# Side-chain requirements of a minibinder against an Algoriphagus lipocalin-like protein

The target was a lipocalin-like domain-containing protein from Algoriphagus.

Target sequence: MKKQFLLLTILALALYSCEKEDNVPSVFLEGTYHGVLESSEGNPVYSSEITFSRSGNVLIEHFITRANSEVRCLRGYSEGTYSLKGEDFTFSFTSSLGPDPATFDISDGCVPKDQLVSNLNPTNPTQTGTLVLNDSEESFLLEYTCNDMLGGMNNCIGAQIFTKVE

Starting minibinder sequence: KKKYRLLAQIFYDGQLQNVGFDFDSKEDAKEALKSARNNGILTSSDGSVSLSADAINIPFAYLIELDDDD

The two are predicted to dock like this:
Amino acid sequence: MKKQFLLLTILALALYSCEKEDNVPSVFLEGTYHGVLESSEGNPVYSSEITFSRSGNVLIEHFITRANSEVRCLRGYSEGTYSLKGEDFTFSFTSSLGPDPATFDISDGCVPKDQLVSNLNPTNPTQTGTLVLNDSEESFLLEYTCNDMLGGMNNCIGAQIFTKVE
Amino acid sequence: KKKYRLLAQIFYDGQLQNVGFDFDSKEDAKEALKSARNNGILTSSDGSVSLSADAINIPFAYLIELDDDD
């Protein structure tokens, strides 16, 4: 009797200990966050929206607003899945649509959505970095990984603030 | 030195990375993007820096005129 209870107790503790892994927990987000990548007087406004789902899907949309317009137009977008473990994210893209490079004038930037073409190379590329949420989850600081060879202020794009839309 | 910044997303060192390169003219930046798309090489306007990339992801390719009031 006492040996059987002790054995069951030890087994239960072992199962409980096996369930408690020391991994950084996955974080799942829900919502759309807006960030301005570049804005200056006389220039177009370049902005992005990142939409997360609790199912692990991510949509990144890139926009341009021309300098003499208030109409924001879609430049392109990427879709896939994400993981966020602590502050470390990985995006895994399954599709990416952008302007046709043969006909696109990059300085104008506005292209109708139905004229965007697929441009995912290589197939299913990843992108990593850090995403630091504020306490209310209403904003985050996002910094993409930038290799040391790309380093220096002219080559790497620094951290950017994203704020929840809704 | 810099008048225009090309923001681009490249495949480099096993993943996508977002980079900025500065150029003296729009035409130089456009030619650099075209060369990178065709040849996988992104070169600075004075030719002193060249970066080999496996791909350029066009959805993140922007051309920005920089303010020069320093």

Every structure and binding outcome described here came from prediction, and none was measured.

## The second strand

The first design placed alanine at the binder's Leu16. This leucine lay against Phe93, Pro125 and Gln127 of the target and shared a backbone hydrogen bond with its Thr126. Carrying the alanine, the predicted complex appeared less stable than the reference, the best design so far and at this point the starting sequence. Ala16 only grazed the target's Thr145, and the neighbouring binder residue Gln15 lost its hold on target Thr128. A methyl group was probably too small to fill the leucine's site and steady the adjoining backbone.

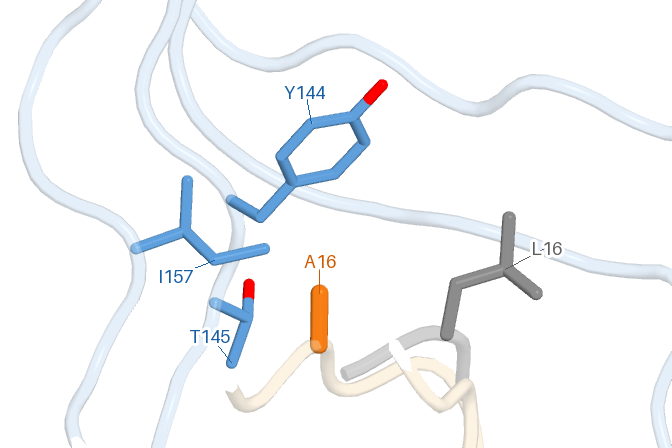
Alanine in place of Leu16 near target Tyr144, Thr145 and Ile157, with the old binder laid onto the new pose; the old side chain is gray, the new one orange and the target's residues blue. Only one of the repeated predictions is pictured each time, with dashes for its possible hydrogen bonds; the discussion ignores those that don't recur across predictions.

## The fifth strand, the helix and the loop

Leucine was next tried in place of Ile64, which rested on the target's Glu38 and Tyr46 from the binder's fifth strand. This variant was predicted to bind as effectively as the reference and was not retained. Leu64 met the same residues, suggesting that this surface accepted either branching pattern.

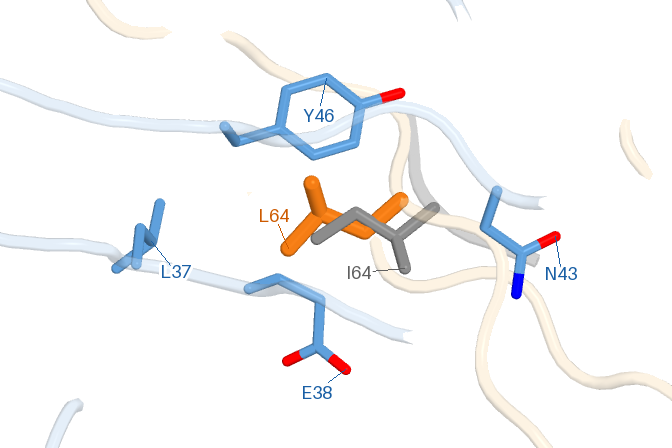
Leucine in place of Ile64, with target Leu37, Glu38, Asn43 and Tyr46.

In the binder's helix, valine replaced Arg37, which touched the target's Pro101 and hydrogen-bonded to its Asn119. Computed binding held steady, and the reference was unchanged. Valine kept the proline contact without the hydrogen bond, so the arginine's charged tip seemed to offer little net benefit.

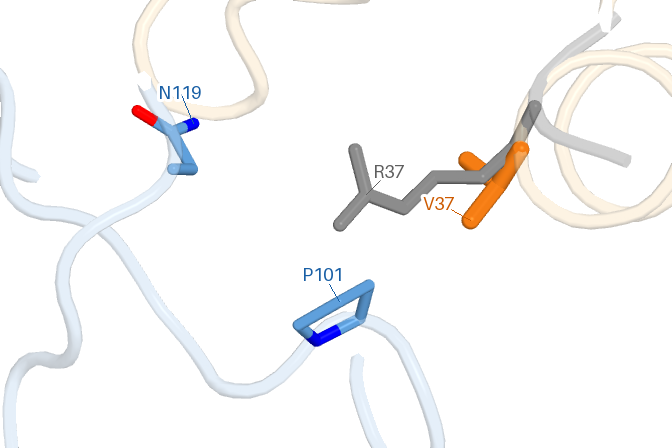
Valine in place of Arg37, with target Pro101 and Asn119.

Threonine was then put in place of the binder's Tyr62, a fifth-strand residue that leaned on Tyr46, His62 and Arg75 of the target. With this mutation the modelled complex appeared as stable as the reference, which remained in use. Thr62 still touched Tyr46 and formed a hydrogen bond to Arg75. That polar contact may have compensated for the lost aromatic surface.

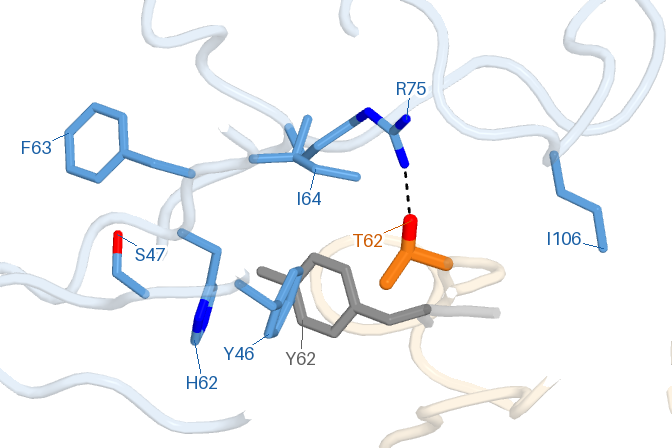
Threonine in place of Tyr62, with target Tyr46, Ser47, His62, Phe63, Ile64, Arg75 and Ile106.

The loop preceding that strand received methionine in place of Ile58, which at this stage only brushed the target's Asn119. The variant was predicted to be an equally effective binder and was not carried forward. Met58 reached target Gly98, Phe104 and Asn119, but the binder's Tyr62 and Glu65 lost contacts with target His62 and Asn43, respectively. The gains and losses may have cancelled.

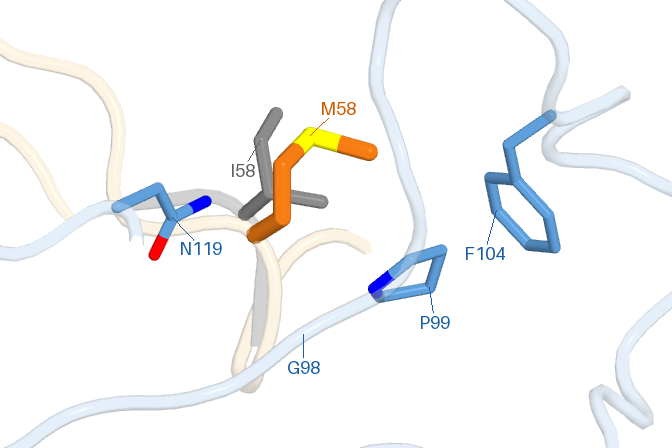
Methionine in place of Ile58, with target Gly98, Pro99, Phe104 and Asn119.

## The first strand and the helix

On the binder's first strand, isoleucine took the place of Leu7, whose partner was the target's Ile157. Predicted binding improved, and this design became the reference. Ile7 met the same partner, while the binder's Lys30 gained a hydrogen bond to target Ser107 and its Tyr62 drew away from target His62 and Arg75. A small adjustment in how the binder sat may have been responsible, since the local contact did not explain the gain.

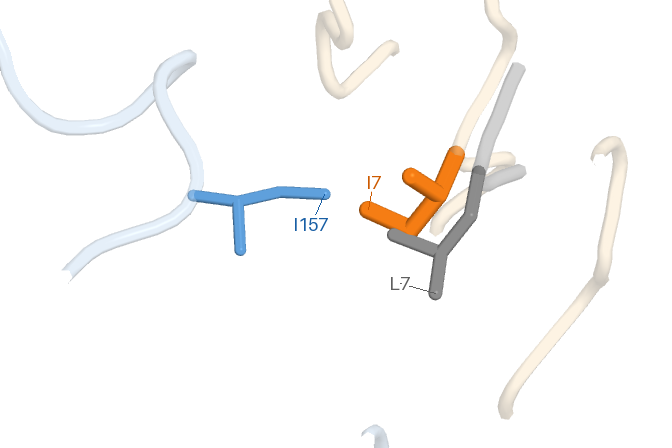
Isoleucine in place of Leu7, with target Ile157.

Further along the strand, glutamine replaced Phe11, whose ring lay against the target's Pro122 and Pro125. Carrying glutamine, the computed complex appeared more stable than the reference, and the mutation was kept alongside Ile7. Gln11 contacted Leu120, Asn121 and Pro125 of the target and hydrogen-bonded to the Asn121 backbone and to Thr123. The binder's Gly14 also gained a backbone hydrogen bond with target Thr126, although Tyr12 and Asp13 of the binder lost contact with target Asn147. The amide probably suited this loop because it could engage polar groups that a phenyl ring could not.

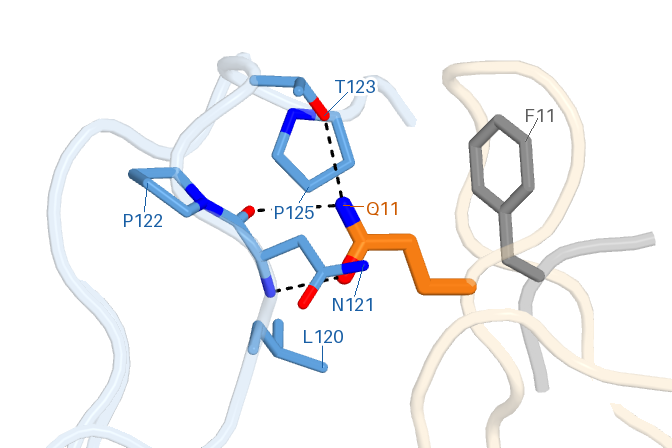
Glutamine in place of Phe11, with target Leu120, Asn121, Pro122, Thr123 and Pro125.

The next design put alanine in place of the helix residue Arg37, which in the current reference touched only the target's Pro101. This variant was predicted to be a stronger binder and became the new reference. Ala37 had only slight contact with the proline, but the binder's Arg5, Gly20 and Asp22 all gained contacts with target Asn154. Removing a long side chain may have let the binder settle more closely elsewhere. Valine had also shown the arginine to be dispensable, but it was tested in an earlier sequence, so the two replacements could not be compared directly.

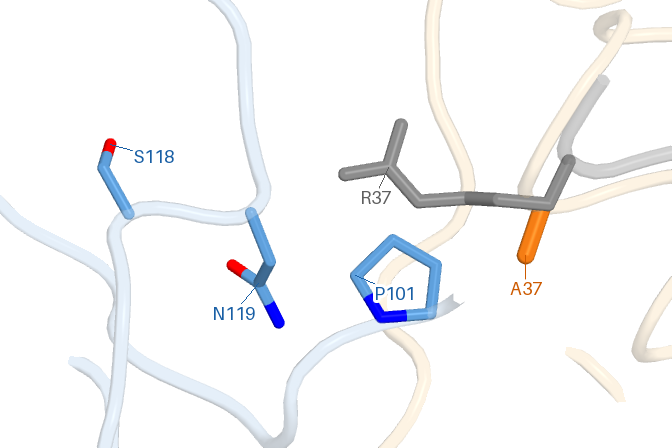
Alanine in place of Arg37, with target Pro101, Ser118 and Asn119.

Isoleucine was then substituted for Leu6, a first-strand residue in marginal contact with the target's Ile106. Modelled binding deteriorated sharply, and the mutation was discarded. Ile6 had no persistent target contact. Elsewhere, the binder's Arg5 no longer lay against target Asn154, and its Gln11 lost target Leu120 and Thr123. So slight an original contact could hardly explain so large an effect, and the altered branching may instead have disturbed the binder's own packing.

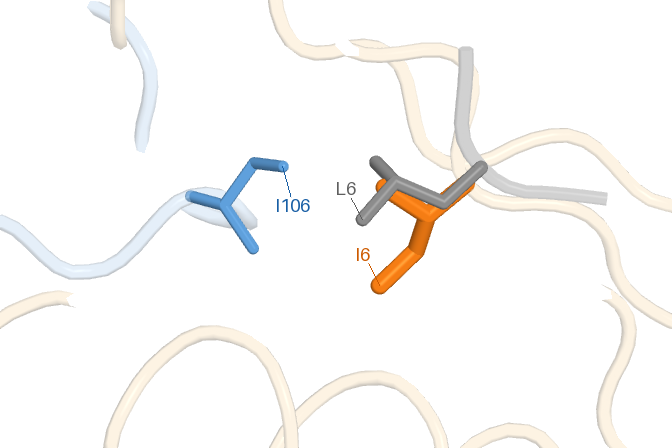
Isoleucine in place of Leu6, with target Ile106.

## The loop leading into the fifth strand

Glutamine was introduced in place of the binder's Pro59, which sat among His62, Arg75, Gly76, Gly98 and Pro99 of the target. With glutamine there, the predicted complex appeared far less stable than the reference, which was retained. Gln59 formed hydrogen bonds to target Ser96 and Asn119 but no longer met Arg75 or Pro99, and the binder's Gln11 lost its bond to target Thr123. Proline's compact ring and restricted backbone were probably worth more here than the new polar contacts.

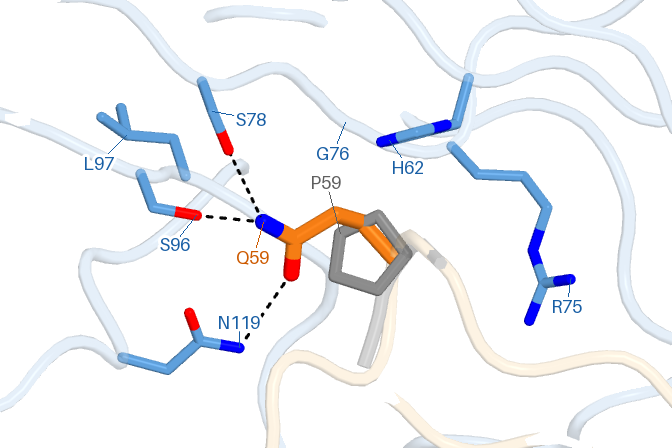
Glutamine in place of Pro59, with target His62, Arg75, Gly76, Ser78, Ser96, Leu97 and Asn119.

In the fifth strand itself, glycine replaced Leu63, which rested against the target's Ile106. The variant was predicted to be a much weaker binder and was set aside. Gly63 only skimmed target Glu38, Tyr46 and Ile106, and the binder's Arg5 and Gly20 lost contacts with target Asn154. Glycine removed a hydrophobic contact and probably loosened the strand as well.

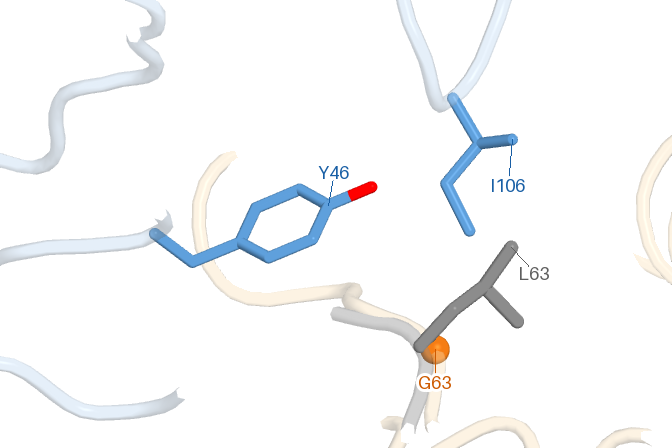
Glycine in place of Leu63, with target Tyr46 and Ile106.

Glycine was also tested in place of the loop residue Ile58, which by now lay against Pro99, Pro101 and Phe104 of the target. Computed binding declined, and the reference stood. Gly58 made only a backbone hydrogen bond to target Asn119. Together with the earlier tolerance of methionine, this suggested that the patch of prolines and phenylalanine favored a sizeable nonpolar side chain, without requiring isoleucine specifically.

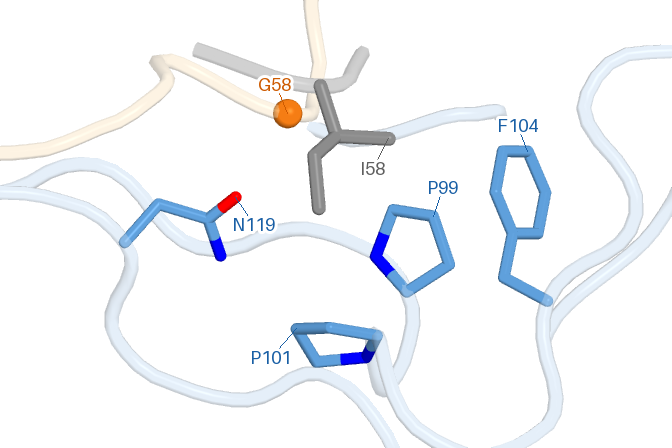
Glycine in place of Ile58, with target Pro99, Pro101, Phe104 and Asn119.

## Contacts with the target's Met153 and Ile157

In another binder loop, isoleucine replaced Val49, which touched the target's Met153. Carrying this mutation, the modelled complex appeared as stable as the reference, and valine was kept. Ile49 met the same methionine, with no changes in contacts elsewhere, so the extra carbon seemed to be accommodated without adding anything useful.

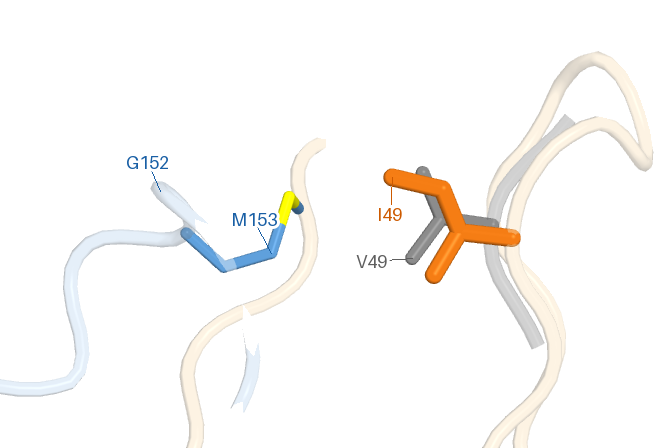
Isoleucine in place of Val49, with target Gly152 and Met153.

Methionine was then tried in place of the first-strand Ile7, still in contact with the target's Ile157. This variant was expected to bind about as well as the reference and was not adopted. Met7 preserved the contact, and the binder's Phe60 gained target Ile157 while losing Tyr144. Because unbranched methionine matched isoleucine, branching near the backbone was unlikely to be the whole reason for isoleucine's earlier advantage over leucine.

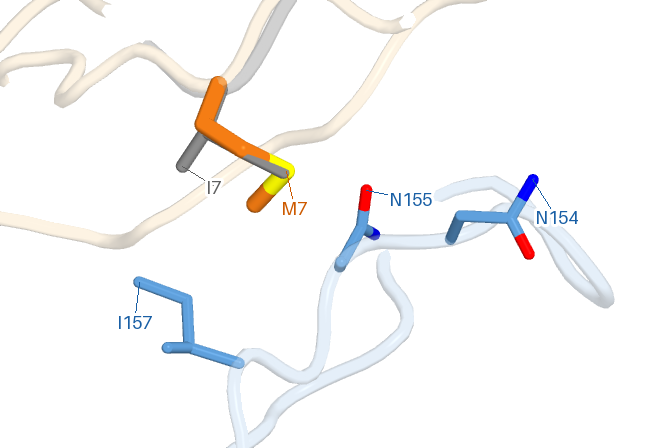
Methionine in place of Ile7, with target Asn154, Asn155 and Ile157.

## Positions flanking the Pro59 turn

Lysine was placed at the binder's Ala61, a loop residue whose backbone hydrogen-bonded to the target's Arg75. Predicted binding fell steeply, and the mutation was rejected. Lys61 lost that bond and made only glancing contact with target Arg75 and Ile106, while the binder's Gln11 and Leu16 both lost target Leu120. A long, positively charged side chain beside an arginine plausibly introduced both crowding and repulsion.

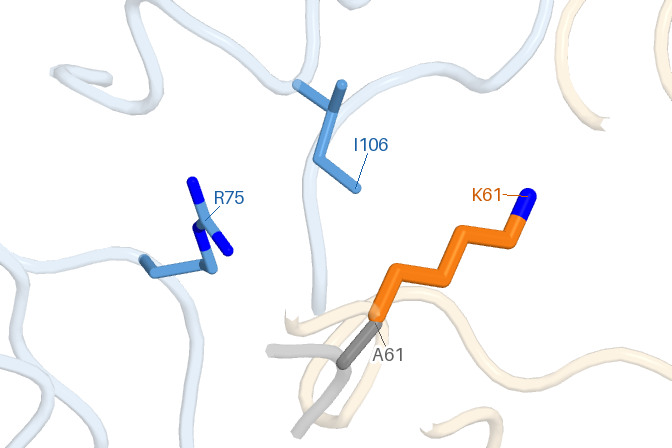
Lysine in place of Ala61, with target Arg75 and Ile106.

On the binder's fourth strand, serine replaced Ile56, which lightly touched the target's Asn119 and Leu120. With serine, the computed complex appeared far less stable than the reference, which was again retained. The binder shifted on the target, Ser56 made little contact beyond brushing target Pro101 and Asn119, and the binder's Gln11 lost target Leu120 and its bond to the Asn121 backbone. The isoleucine's own target contacts did not account for this loss, and it may have been supporting the fold beneath the binding loop.

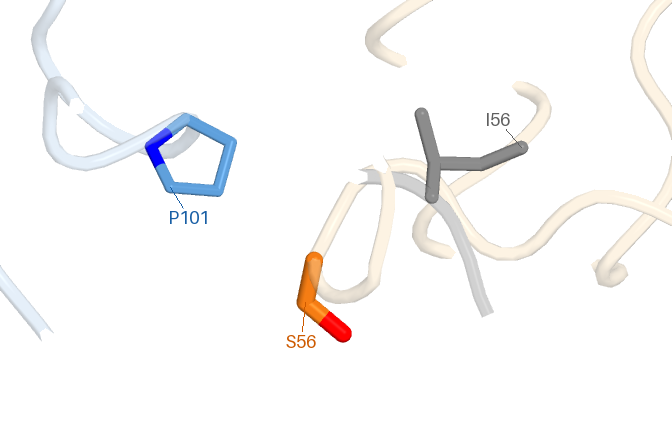
Serine in place of Ile56 near target Pro101, with the old binder laid onto the new pose.

## The resulting interface

The best design overall carried isoleucine in place of Leu7, glutamine in place of Phe11 and alanine in place of Arg37. It was predicted to bind far better than the starting design, and its interface was modelled with confidence.

Final minibinder sequence: KKKYRLIAQIQYDGQLQNVGFDFDSKEDAKEALKSAANNGILTSSDGSVSLSADAINIPFAYLIELDDDD

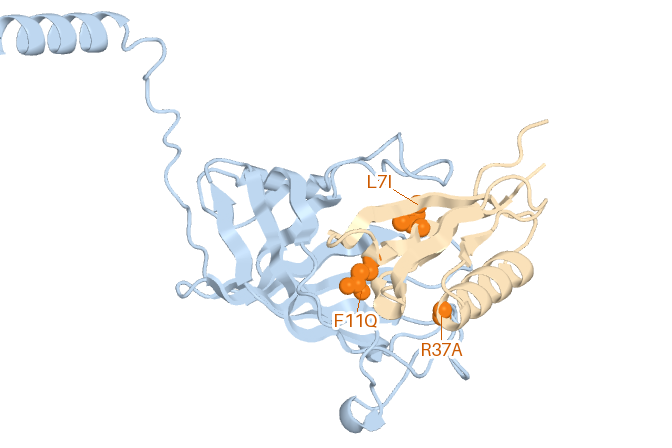
The whole final complex, with the target pale blue, the binder pale orange and the side chains that differ from the start as orange spheres.

Along the binder's first two strands, the predictions favored a mixture of polar and hydrophobic contacts. They preferred glutamine at position 11, hydrogen-bonding to the target loop around Asn121 and Thr123, and leucine at 16, against target Phe93 and Pro125. Position 7 did best with isoleucine or methionine against target Ile157. The binder's Arg5, Gly20 and Asp22 engaged target Asn154, although these positions were never varied.

In the binding loop and fifth strand, the predictions favored a substantial nonpolar residue at 58 against the target's Pro99, Pro101 and Phe104, proline at 59, small alanine at 61 beside target Arg75, and leucine at 63 against target Ile106. In the helix, alanine was preferred to arginine at 37. Binder positions 49, 62 and 64 each tolerated the replacement tried.

The predictions argued against stripping the hydrophobic side chains from binder positions 16, 58 or 63, exchanging Pro59 for a flexible polar residue, or placing lysine at 61 next to the target's arginine. They also favored leaving the binder's Leu6 and Ile56 intact, since the replacements tried there were computed to be very costly even though both residues scarcely met the target.